# Designing an antibody Fv against a Bacillus DUF3892 protein

The target, a DUF3892 domain-containing protein from Bacillus (possibly one domain of it): MEVEYLVGVQKNAFGEIMNFQTSSGRIISYRKAVQEIEDGLLSGYDLIPSHQSLPRIHAINMDNGLMNELPPF

The starting antibody Fv: VH: EVQLVESGGGLVQPGRSLRLSCAASGFTFSDSRMHWVRQAPGKGLEWVSGINRDGSKIDYADSVKGRFTISRDNAKNSLYLQMNSLRAEDTALYYCAKSGWPLEGVPRYEYYWGQGTLVTVSS VL: DIQMTQSPSSLSASVGDRVTITCRASQSIGHRFNWFQHKPGKAPKLLIYGASYLYSGVPSRFSGSGSGTDFTLTISSLQPEDFATYYCQQRPNGVSWTFGQGTKLEIK

Backbone model:
């Protein structure tokens, strides 16, 4: 199975990312994206811890560092 | 409560085989990455093998590659390690372990180990 | 392969001392880095995950810092129960782990 990337975001009314779209067209939750990054199925991301919550997803490439700048869908 | 219970260890002669099992409960096993870690007498911790939730990604330490096989049965909530061509240096306490963020529930980093099962390889 | 080099291999310290243990990765690993405490007869215990975050139930005298290649575990005021061997661990994305060789801490 080829390695995928995150290409779009869906946010709630507070601007928090709820879902991602992957490069193959899947729609996955934030939690699922964390798991798939840990499994190596999503390429090019670091998981930066937060205080007793899910980690922040951060693109390693400086051009794509912030997930909230991905296109909405 | 999360529990990981290893079994299948024992005394065997070099060149023989053993199969270790790890019975899991208290979490959604089918959503978890799983690992085997060992500690030889007087030595540090050595990661042996890991497997993702559906078995599509598997890896081994160089010291066991070609001799050991990790597998899982998600219907039985069980992790396995088939150990072939055993050597004296495989003598160790073998732990089953889980780590990561859960898909459901409290978003807390999880880390659990079993108590280990002893494998002794000697003549 | 990424190698983890822990320093020192052993040390002795007195109750109340500040203790620092370091770990260097041969390549950058970001924040996918943990510290463990291992006492004889017990399963390893997670202290710090994600380089700097204290695991549930771990005393606040433990702290971690670093990212990328250089990581530090600090015990701010050593207690008698802190006698143990400490391991760093890297968790790259994927299913493999690597442990450092360990640091044995003895209390005087």
């Amino acid at each position: 199975m080829e390695v995928e990337y995150l290409v779009g975001v869906q946010k709630n009314a507070f601007g928090e990312i709820m879902n991602f779209q992957t490069s193959s067209g899947r729609i996955i939750s934030y939690r699922k994206a964390v798991q798939e990054i840990e499994d190596g199925l999503l390429s090019g991301y670091d998981l930066i811890p937060s205080h007793q919550s899910l980690p922040r997803i951060h693109a390693i490439n400086m051009d794509n560092g912030l997930m909230n700048e991905l296109p909405p869908f | 409560e999360v529990q990981l219970v290893e079994s299948g260890g024992g005394l065997v002669q070099p060149g023989r085989s053993l199969r270790l099992s790890c019975a899991a409960s208290g979490f959604t096993f089918s959503d978890s990455r799983m690992h085997w870690v060992r500690q030889a007498p007087g030595k540090g911790l050595e990661w042996v093998s890991g497997i993702n939730r559906d078995g599509s990604k598997i890896d081994y330490a160089d010291s066991v590659k070609g001799r050991f096989t990790i597998s899982r049965d998600n219907a039985k909530n069980s992790l396995y390690l088939q150990m072939n061509s055993l050597r004296a240096e495989d003598t160790a306490l073998y732990y089953c372990a889980k780590s990561g963020w859960p898909l459901e529930g409290v978003p807390r980093y999880e880390y659990y180990w079993g108590q280990g099962t002893l494998v002794t390889v000697s003549s | 392969d990424i190698q983890m080099t822990q320093s020192p291999s052993s040390l002795s310290a007195s109750v109340g001392d500040r203790v620092t243990i370091t770990c260097r990765a041969s390549q950058s690993i970001g924040h996918r880095f943990n510290w463990f405490q291992h006492k004889p007869g017990k399963a390893p215990k997670l202290l710090i995950y994600g380089a700097s975050y204290l695991y549930s139930g771990v005393p606040s005298r433990f702290s971690g810092s670093g990212s990328g290649t250089d990581f530090t575990l600090t015990i701010s005021s050593l207690q008698p129960e802190d006698f143990a061997t400490y391991y760093c661990q890297q968790r790259p994305n994927g299913v493999s782990w690597t442990f450092g060789q360990g640091t044995k801490l003895e209390i005087k």

The site combines a helical stretch from Arg31 to Asp39, a strand from Tyr45 to Ile48, and nearby loops that reach Pro55. Binder residues are marked HC for the heavy chain or LC for the light chain, and unmarked residues belong to the target. Numbering is sequential along each chain and follows no antibody scheme.

All structures and effects on binding here are computed, not measured. Each step is compared with the reference, the best design so far, which is initially the starting Fv.

## The light chain along the strand and Pro49 loop

Step 1. Do LC Y53I and LC N93H hurt predicted binding?

Result: No, it is essentially unchanged, and the reference stays.

LC Tyr53 lies against Pro49 and Ser50 and hydrogen-bonds to the Pro49 backbone. Isoleucine cannot make that bond, but rests against Pro49 and His51. LC Asn93 contacts Ile37 and bonds to the Tyr45 backbone, whereas histidine finds no steady partner. The backbone bond from LC Gly94 to Glu38 also goes. These hydrogen bonds seem dispensable, perhaps because nonpolar contact with Pro49 remains.

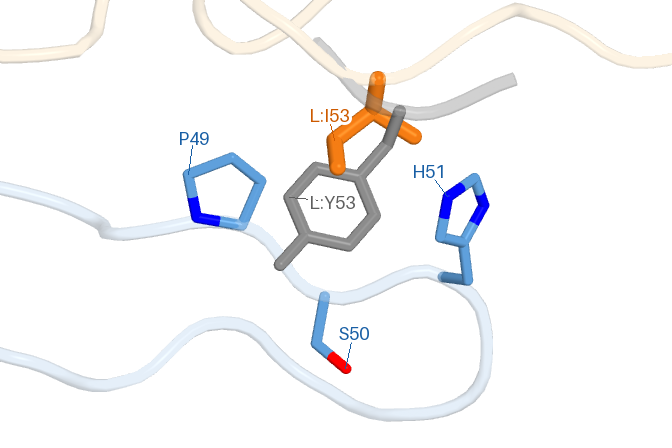
LC Y53I beside Pro49, Ser50 and His51, with the old side chain in gray, the new one in orange and target residues in blue. Here and below, any dashes link polar atoms that lie close in one sampled model; only those that persist from model to model count as bonds in the text.

Step 2. With LC G30A and LC Y53E, which way does predicted binding move?

Result: Downward, so neither edit is kept.

LC Ala30 meets Asp46, which the glycine only grazes. LC Glu53 still reaches Pro49, but loses the tyrosine's hydrogen bond and its contact with Ser50. Since isoleucine is tolerated without that bond, a charge against the nonpolar proline ring is a plausible cost. However, HC Arg33 also loses its salt bridge to Glu38, even as HC Asn52 and HC Arg53 gain contact with Asp39.

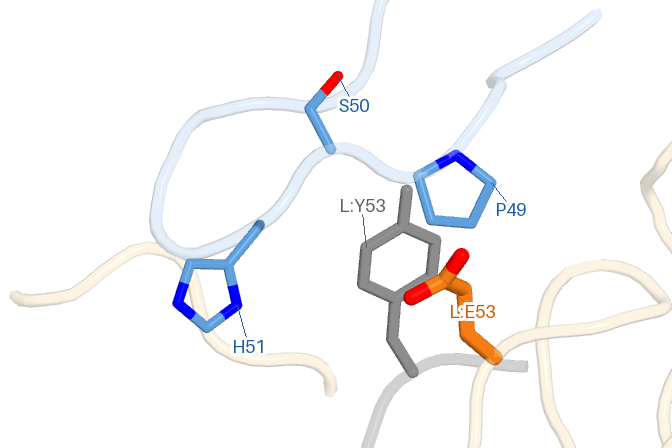
LC Y53E beside Pro49, Ser50 and His51.

## Around the helix's acidic end

Step 3. Is the variant with HC N52F and LC N93G expected to hold the target more tightly?

Result: Seemingly not; its grip stays similar, and the reference stands.

HC Phe52 leans on Asp39, which the asparagine hardly reaches. LC Gly93 gives up the asparagine's Ile37 packing and Tyr45 bond, and only skims Ile37 through Gly40. The HC Trp101 backbone gains a bond to Gln35. Gains and losses may cancel, or LC position 93 may simply contribute little.

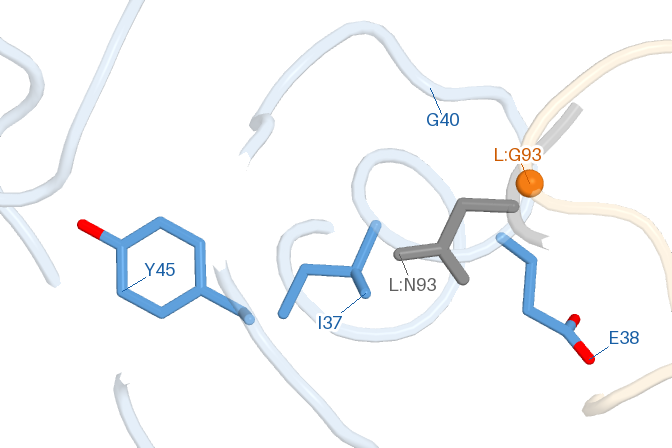
LC N93G near Ile37, Glu38, Gly40 and Tyr45.

Step 4. Does predicted binding survive HC R53Q and HC G105W intact?

Result: No, it weakens, and both edits are dropped.

HC Arg53 forms a salt bridge with Asp39, despite sitting near the like charge of Lys32. Neutral glutamine hydrogen-bonds to Gln35 instead. HC Trp105 loses the glycine's backbone bond to Arg31, and the HC Pro102 bond to Arg31 goes too. HC Arg33 shifts toward Gln35, losing its Glu38 salt bridge and its packing against Asp39. New bonds to Gln35 apparently cannot offset these losses, and either edit could be responsible.

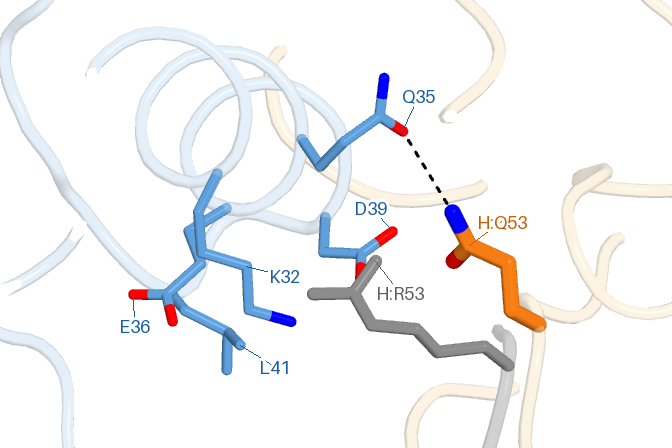
HC R53Q among Lys32, Gln35, Glu36, Asp39 and Leu41.

Step 5. Is binding predicted to get worse or better with HC K57V and LC V95P?

Result: Better, most likely. This variant becomes the reference.

HC position 57 only brushes Asp39, Gly40 and Leu41 as either lysine or valine, and LC position 95 has no steady contact before or after. Nearby, HC Asn52 gains a bond to the Asp39 backbone and HC Arg53 settles against Asp39. HC Arg33 trades its Glu38 salt bridge for a bond to Gln35, and HC Leu103 leaves Lys32. Direct contacts do not explain the gain, which may come from altered loop shape or from proline stiffening CDR-L3.

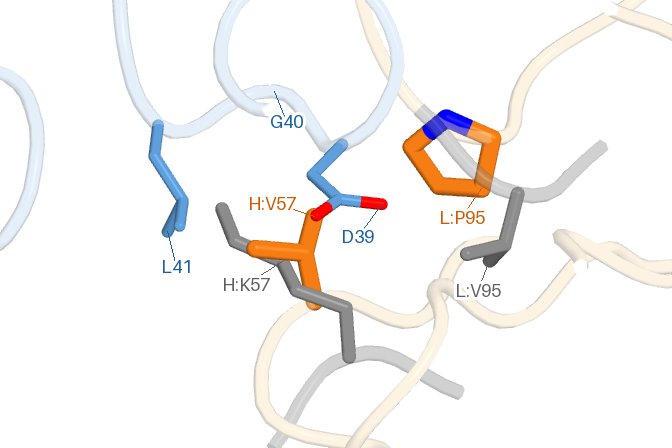
HC K57V and LC V95P, shown with Asp39, Gly40 and Leu41.

Step 6. Would LC I29D with LC R32I make a stronger or weaker binder in the model?

Result: Much weaker. The reference is unchanged.

LC Ile29 has no steady target contact, while aspartate there comes just within reach of Asp46, another negative charge. LC Arg32 lightly touches Tyr45 and Asp46, and its replacement lies against Leu47. Between the edits, LC His31 loses its backbone bond to Asp46. Adding an acid and removing a base probably suits this acidic surface poorly, and losing the isoleucine at LC position 29 may also unsettle the loop.

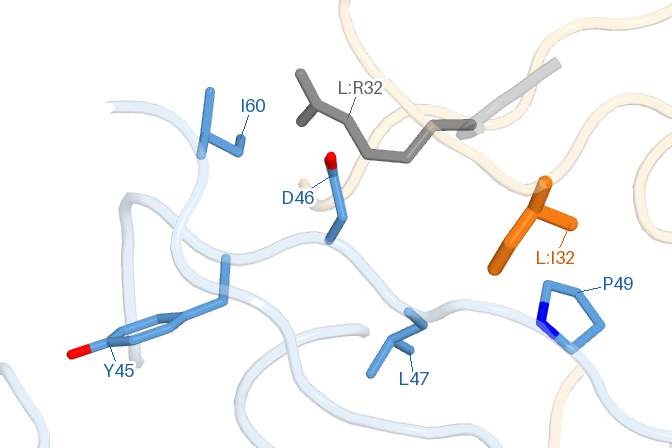
LC R32I near Tyr45, Asp46, Leu47, Pro49 and Ile60.

Step 7. Do HC R53H and LC G50R hurt predicted binding?

Result: Yes, severely, and neither is carried forward.

In the reference, HC Arg53 pairs with Asp39 and LC Gly50 sits just within reach of Pro49. The variant cannot be placed reliably on the target, so its contacts cannot be read. Histidine is shorter than arginine and mostly uncharged, making it a poor salt-bridge partner, and arginine may not fit where glycine was. Both explanations are conjecture.

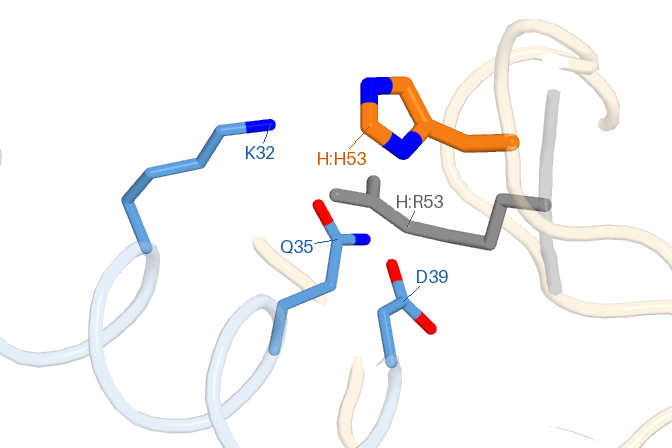
HC R53H with Lys32, Gln35 and Asp39.

Step 8. In which direction do HC V57Y and LC G94I shift predicted binding?

Result: Sharply downward, so the reference stays.

HC Tyr57 loses even the valine's faint contact with the target. LC Ile94 presses against Glu38 and Asp39, where glycine only skirts the end of the helix. Farther off, HC Trp101 loses Pro49 and LC His31 loses Ile48. A branched, nonpolar side chain against these acids may push the Fv out of position, though the tyrosine could share the blame.

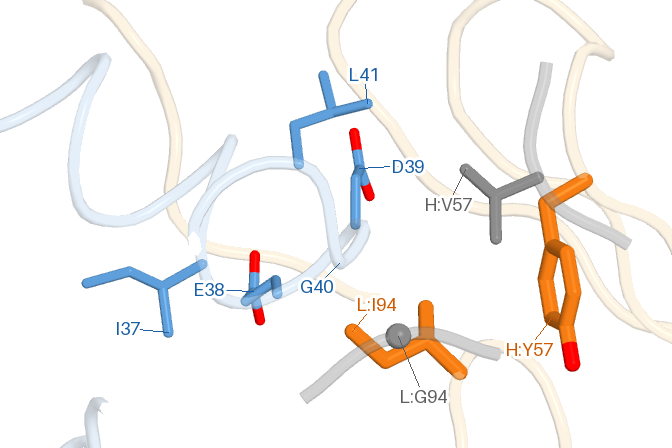
LC G94I and HC V57Y, shown with Ile37, Glu38, Asp39, Gly40 and Leu41.

## CDR-H3 against the helix

Step 9. With HC W101Y and HC P102V, does the modelled Fv hold on more tightly?

Result: Seemingly yes, and this becomes the reference.

HC Trp101 spans Val34, Glu38, Leu47, Pro49 and Pro55. The smaller tyrosine keeps Glu38, Leu47 and Pro55, and its backbone bonds to Glu38 in place of Gln35. HC Val102 has no steady contact, losing the proline's backbone bonds to Arg31 and Gln35. HC Glu104 and HC Gly105 also release Arg31. Meanwhile HC Leu103 gains packing against Arg31 and Val34, and HC Arg33 bonds to the Gln35 backbone. Removing the proline may let the loop seat better, but neither edit is tested alone.

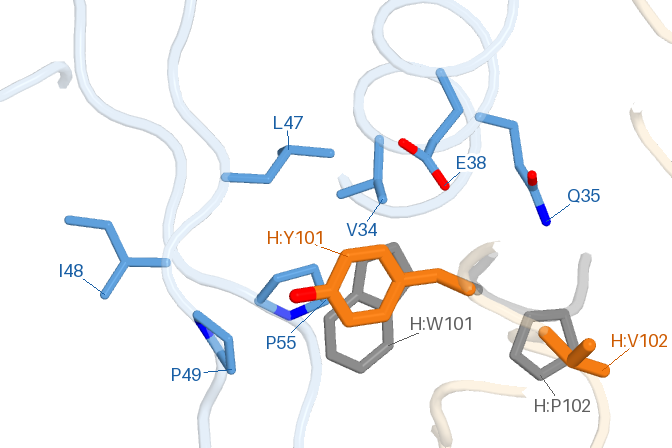
HC W101Y and HC P102V, shown with Val34, Gln35, Glu38, Leu47, Ile48, Pro49 and Pro55.

Step 10. Does binding come through HC L103D and LC W97S intact in the prediction?

Result: Yes, and it improves. Both edits join the reference.

HC Leu103 covers Arg31, Val34, Gln35 and Leu54. Aspartate keeps only the Gln35 packing and the backbone bond to Arg31. In return, HC Tyr101 gains Val34 and a backbone bond to Gln35, and HC Gly105 bonds to Arg31 again. An acid may suit the vicinity of Arg31, although no salt bridge appears. LC position 97 has no steady target contact as tryptophan or serine, but shrinking it could help indirectly.

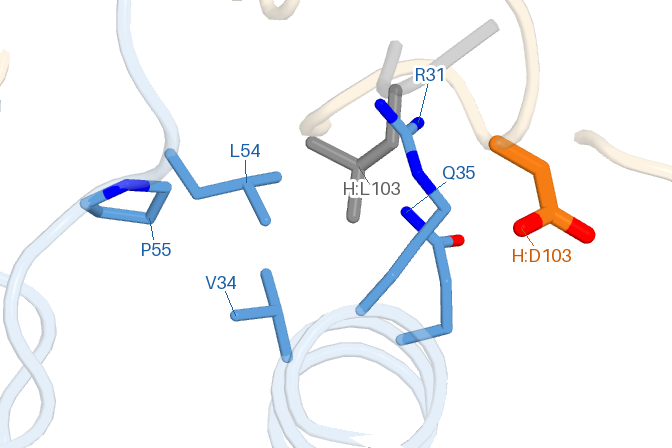
HC L103D among Arg31, Val34, Gln35, Leu54 and Pro55.

Step 11. Do HC R33K and HC D103V make predicted binding worse or better?

Result: Worse, most likely, and the reference stands.

HC Arg33 bonds to the side chain and backbone of Gln35, rests against Glu38 and pairs with Asp39. Lysine makes only a salt bridge to Glu38, probably because its amine cannot span partners as arginine's broad guanidinium group does. HC Val103 recovers leucine-like packing, and HC Arg53 gains contacts with Gln35 and Asp39 while nearing Lys32. The contacts that HC Tyr101 and HC Gly105 gain in step 10 disappear, so either edit may contribute.

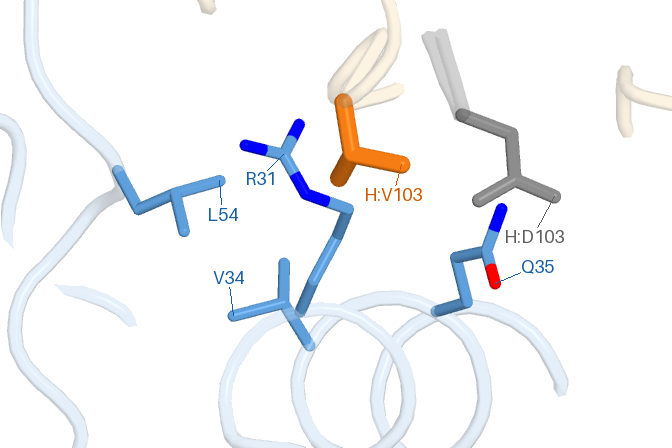
HC D103V among Arg31, Val34, Gln35 and Leu54.

## Across the strand and helix

Step 12. Would you expect a stronger or weaker binder from LC I29V and LC G30H?

Result: Neither; the prediction is comparable, and the edits are not kept.

Both original residues just graze Asp46. LC Val29 has no steady contact, while LC His30 reaches Asp46 and Ile60. LC Gly94 regains its backbone bond with Glu38. The added contacts seem to be worth little. The room for histidine also suggests that the glutamate, more than the alanine, is the trouble in step 2.

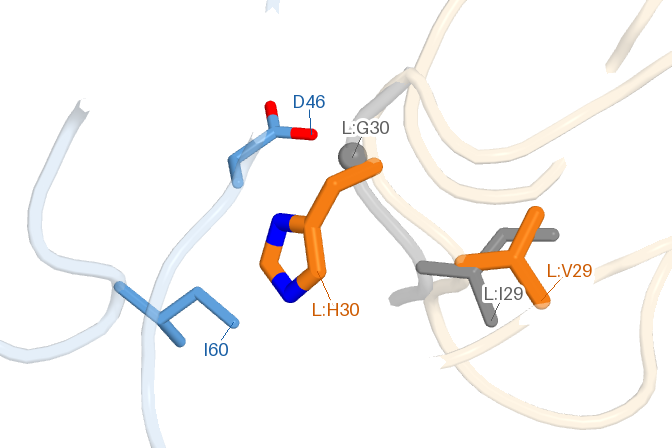
LC G30H and LC I29V, shown with Asp46 and Ile60.

Step 13. Do HC Y101W and HC D103L, which restore the starting residues, hurt predicted binding?

Result: No, it is essentially unchanged. The reference keeps HC Tyr101 and HC Asp103.

HC Trp101 retains Glu38 and Pro55 and adds Pro49, but loses Val34, Leu47 and the Gln35 bond. HC Leu103 spreads across Arg31, Val34, Gln35 and Leu54, while its own backbone bond to Arg31 and that of HC Gly105 disappear. Broader packing may substitute for hydrogen bonds here. The tie hints that HC P102V and LC W97S, both still present, matter in steps 9 and 10, and that the lysine is the likelier problem in step 11.

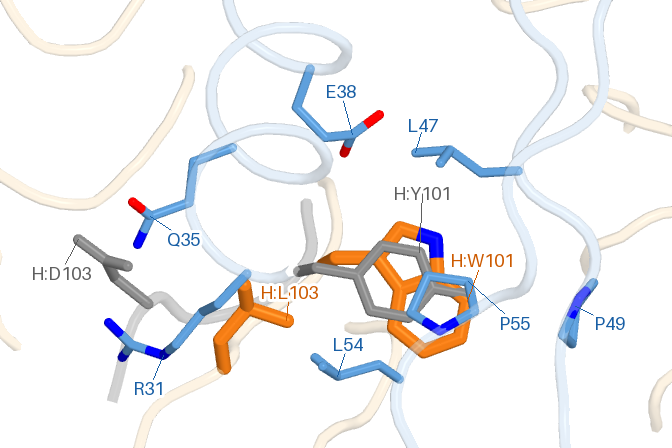
HC Y101W and HC D103L, shown with Arg31, Gln35, Glu38, Leu47, Pro49, Leu54 and Pro55.

Step 14. Which way does computed binding go with HC E104G and LC N93L?

Result: It shows no clear change, and the reference stays.

HC position 104 has only marginal contact with Arg31 either way. LC Asn93, by now just skimming Ser43 and Gly44, gives way to a leucine that nestles among Ile37, Glu38, Asp46 and Leu47. LC Gly94 gains its bond with Glu38. Against that, LC Arg32 loses the Glu38 salt bridge it has in this reference, LC His31 loses packing against Asp46, and HC Asp103 loses its Arg31 bond. The leucine may simply replace one set of contacts with another.

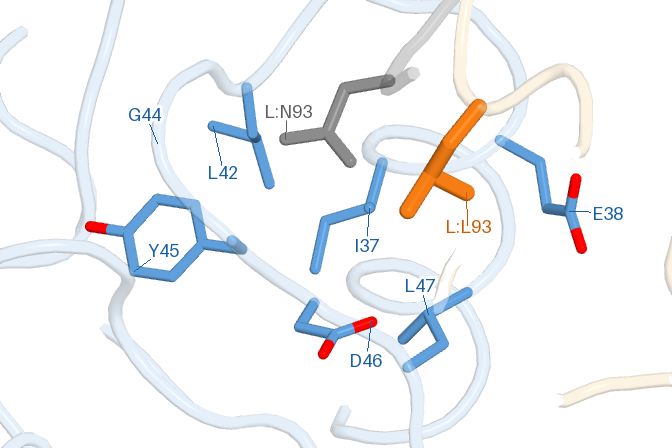
LC N93L among Ile37, Glu38, Leu42, Gly44, Tyr45, Asp46 and Leu47.

Step 15. Is the variant with HC R53S and LC R32K predicted to grip more tightly?

Result: Seemingly not; its grip loosens, and both edits are dropped.

HC Ser53 is too short and lacks the charge to pair with Asp39. LC Lys32 stays positive but bonds to the Tyr45 backbone instead of pairing with Glu38. HC Arg33 also loses its bonds to Gln35, and HC Asn52 its bond to Asp39. New packing of HC Val57 against Leu41 and HC Asp103 against Arg31 evidently does not compensate for loosening the hold on both acids.

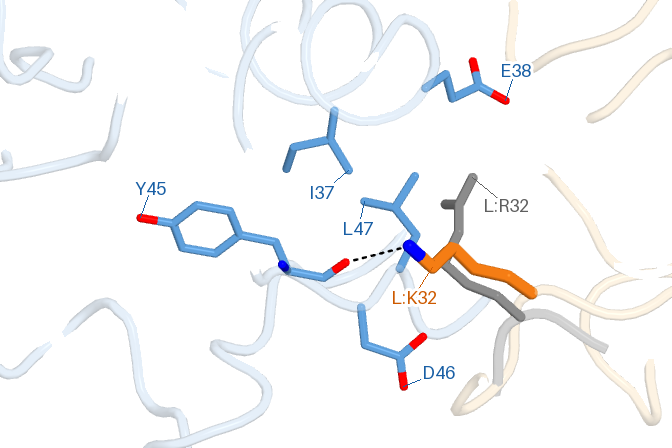
LC R32K near Ile37, Glu38, Tyr45, Asp46 and Leu47.

## The resulting design

The best design overall is the reference from step 10: VH: EVQLVESGGGLVQPGRSLRLSCAASGFTFSDSRMHWVRQAPGKGLEWVSGINRDGSVIDYADSVKGRFTISRDNAKNSLYLQMNSLRAEDTALYYCAKSGYVDEGVPRYEYYWGQGTLVTVSS VL: DIQMTQSPSSLSASVGDRVTITCRASQSIGHRFNWFQHKPGKAPKLLIYGASYLYSGVPSRFSGSGSGTDFTLTISSLQPEDFATYYCQQRPNGPSSTFGQGTKLEIK

It carries HC K57V, HC W101Y, HC P102V, HC L103D, LC V95P and LC W97S. Its predicted binding is far better than that of the starting Fv, and its interface is modelled with confidence.

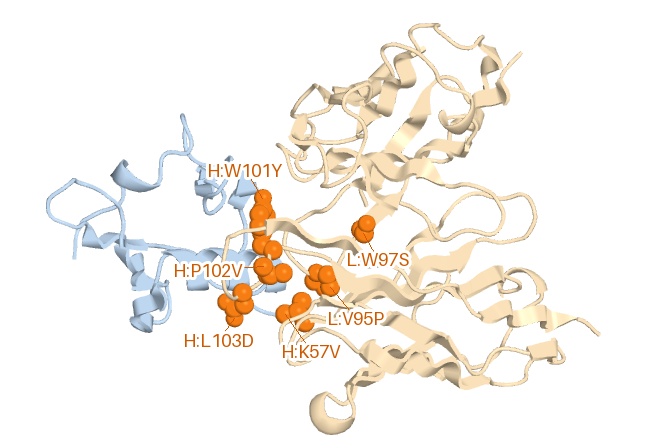
The whole final complex, with the target in pale blue, the binder in pale orange and side chains that differ from the start as orange spheres.

## What this target wants from a binder

The predictions favor arginines around the helix's acidic end: HC Arg33 and HC Arg53 pair with Asp39, and LC Arg32 and LC Arg91 with Glu38. Every variant replacing one of the first three fares worse, even with lysine, though always alongside a second edit. LC Arg91 is untested.

In CDR-H3, they favor an aromatic residue at HC position 101, against Glu38 and Pro55. Tyrosine there with aspartate at HC position 103 does about as well as tryptophan with leucine. In the best design, the loop's backbone bonds to Arg31, Gln35 and Glu38, and HC Pro107 rests against Ser53 and Leu54. LC His31 holds Asp46, while Pro49 suits tyrosine or isoleucine at LC position 53. Each improvement includes an edit that ends up without steady target contact, so loop shape probably matters too.

LC positions 30 and 93 appear tolerant. With the caution that all edits come in pairs, the predictions argue against acids at LC positions 29 and 53, and against bulky replacements for HC Val57, HC Gly105, LC Gly50 and LC Gly94.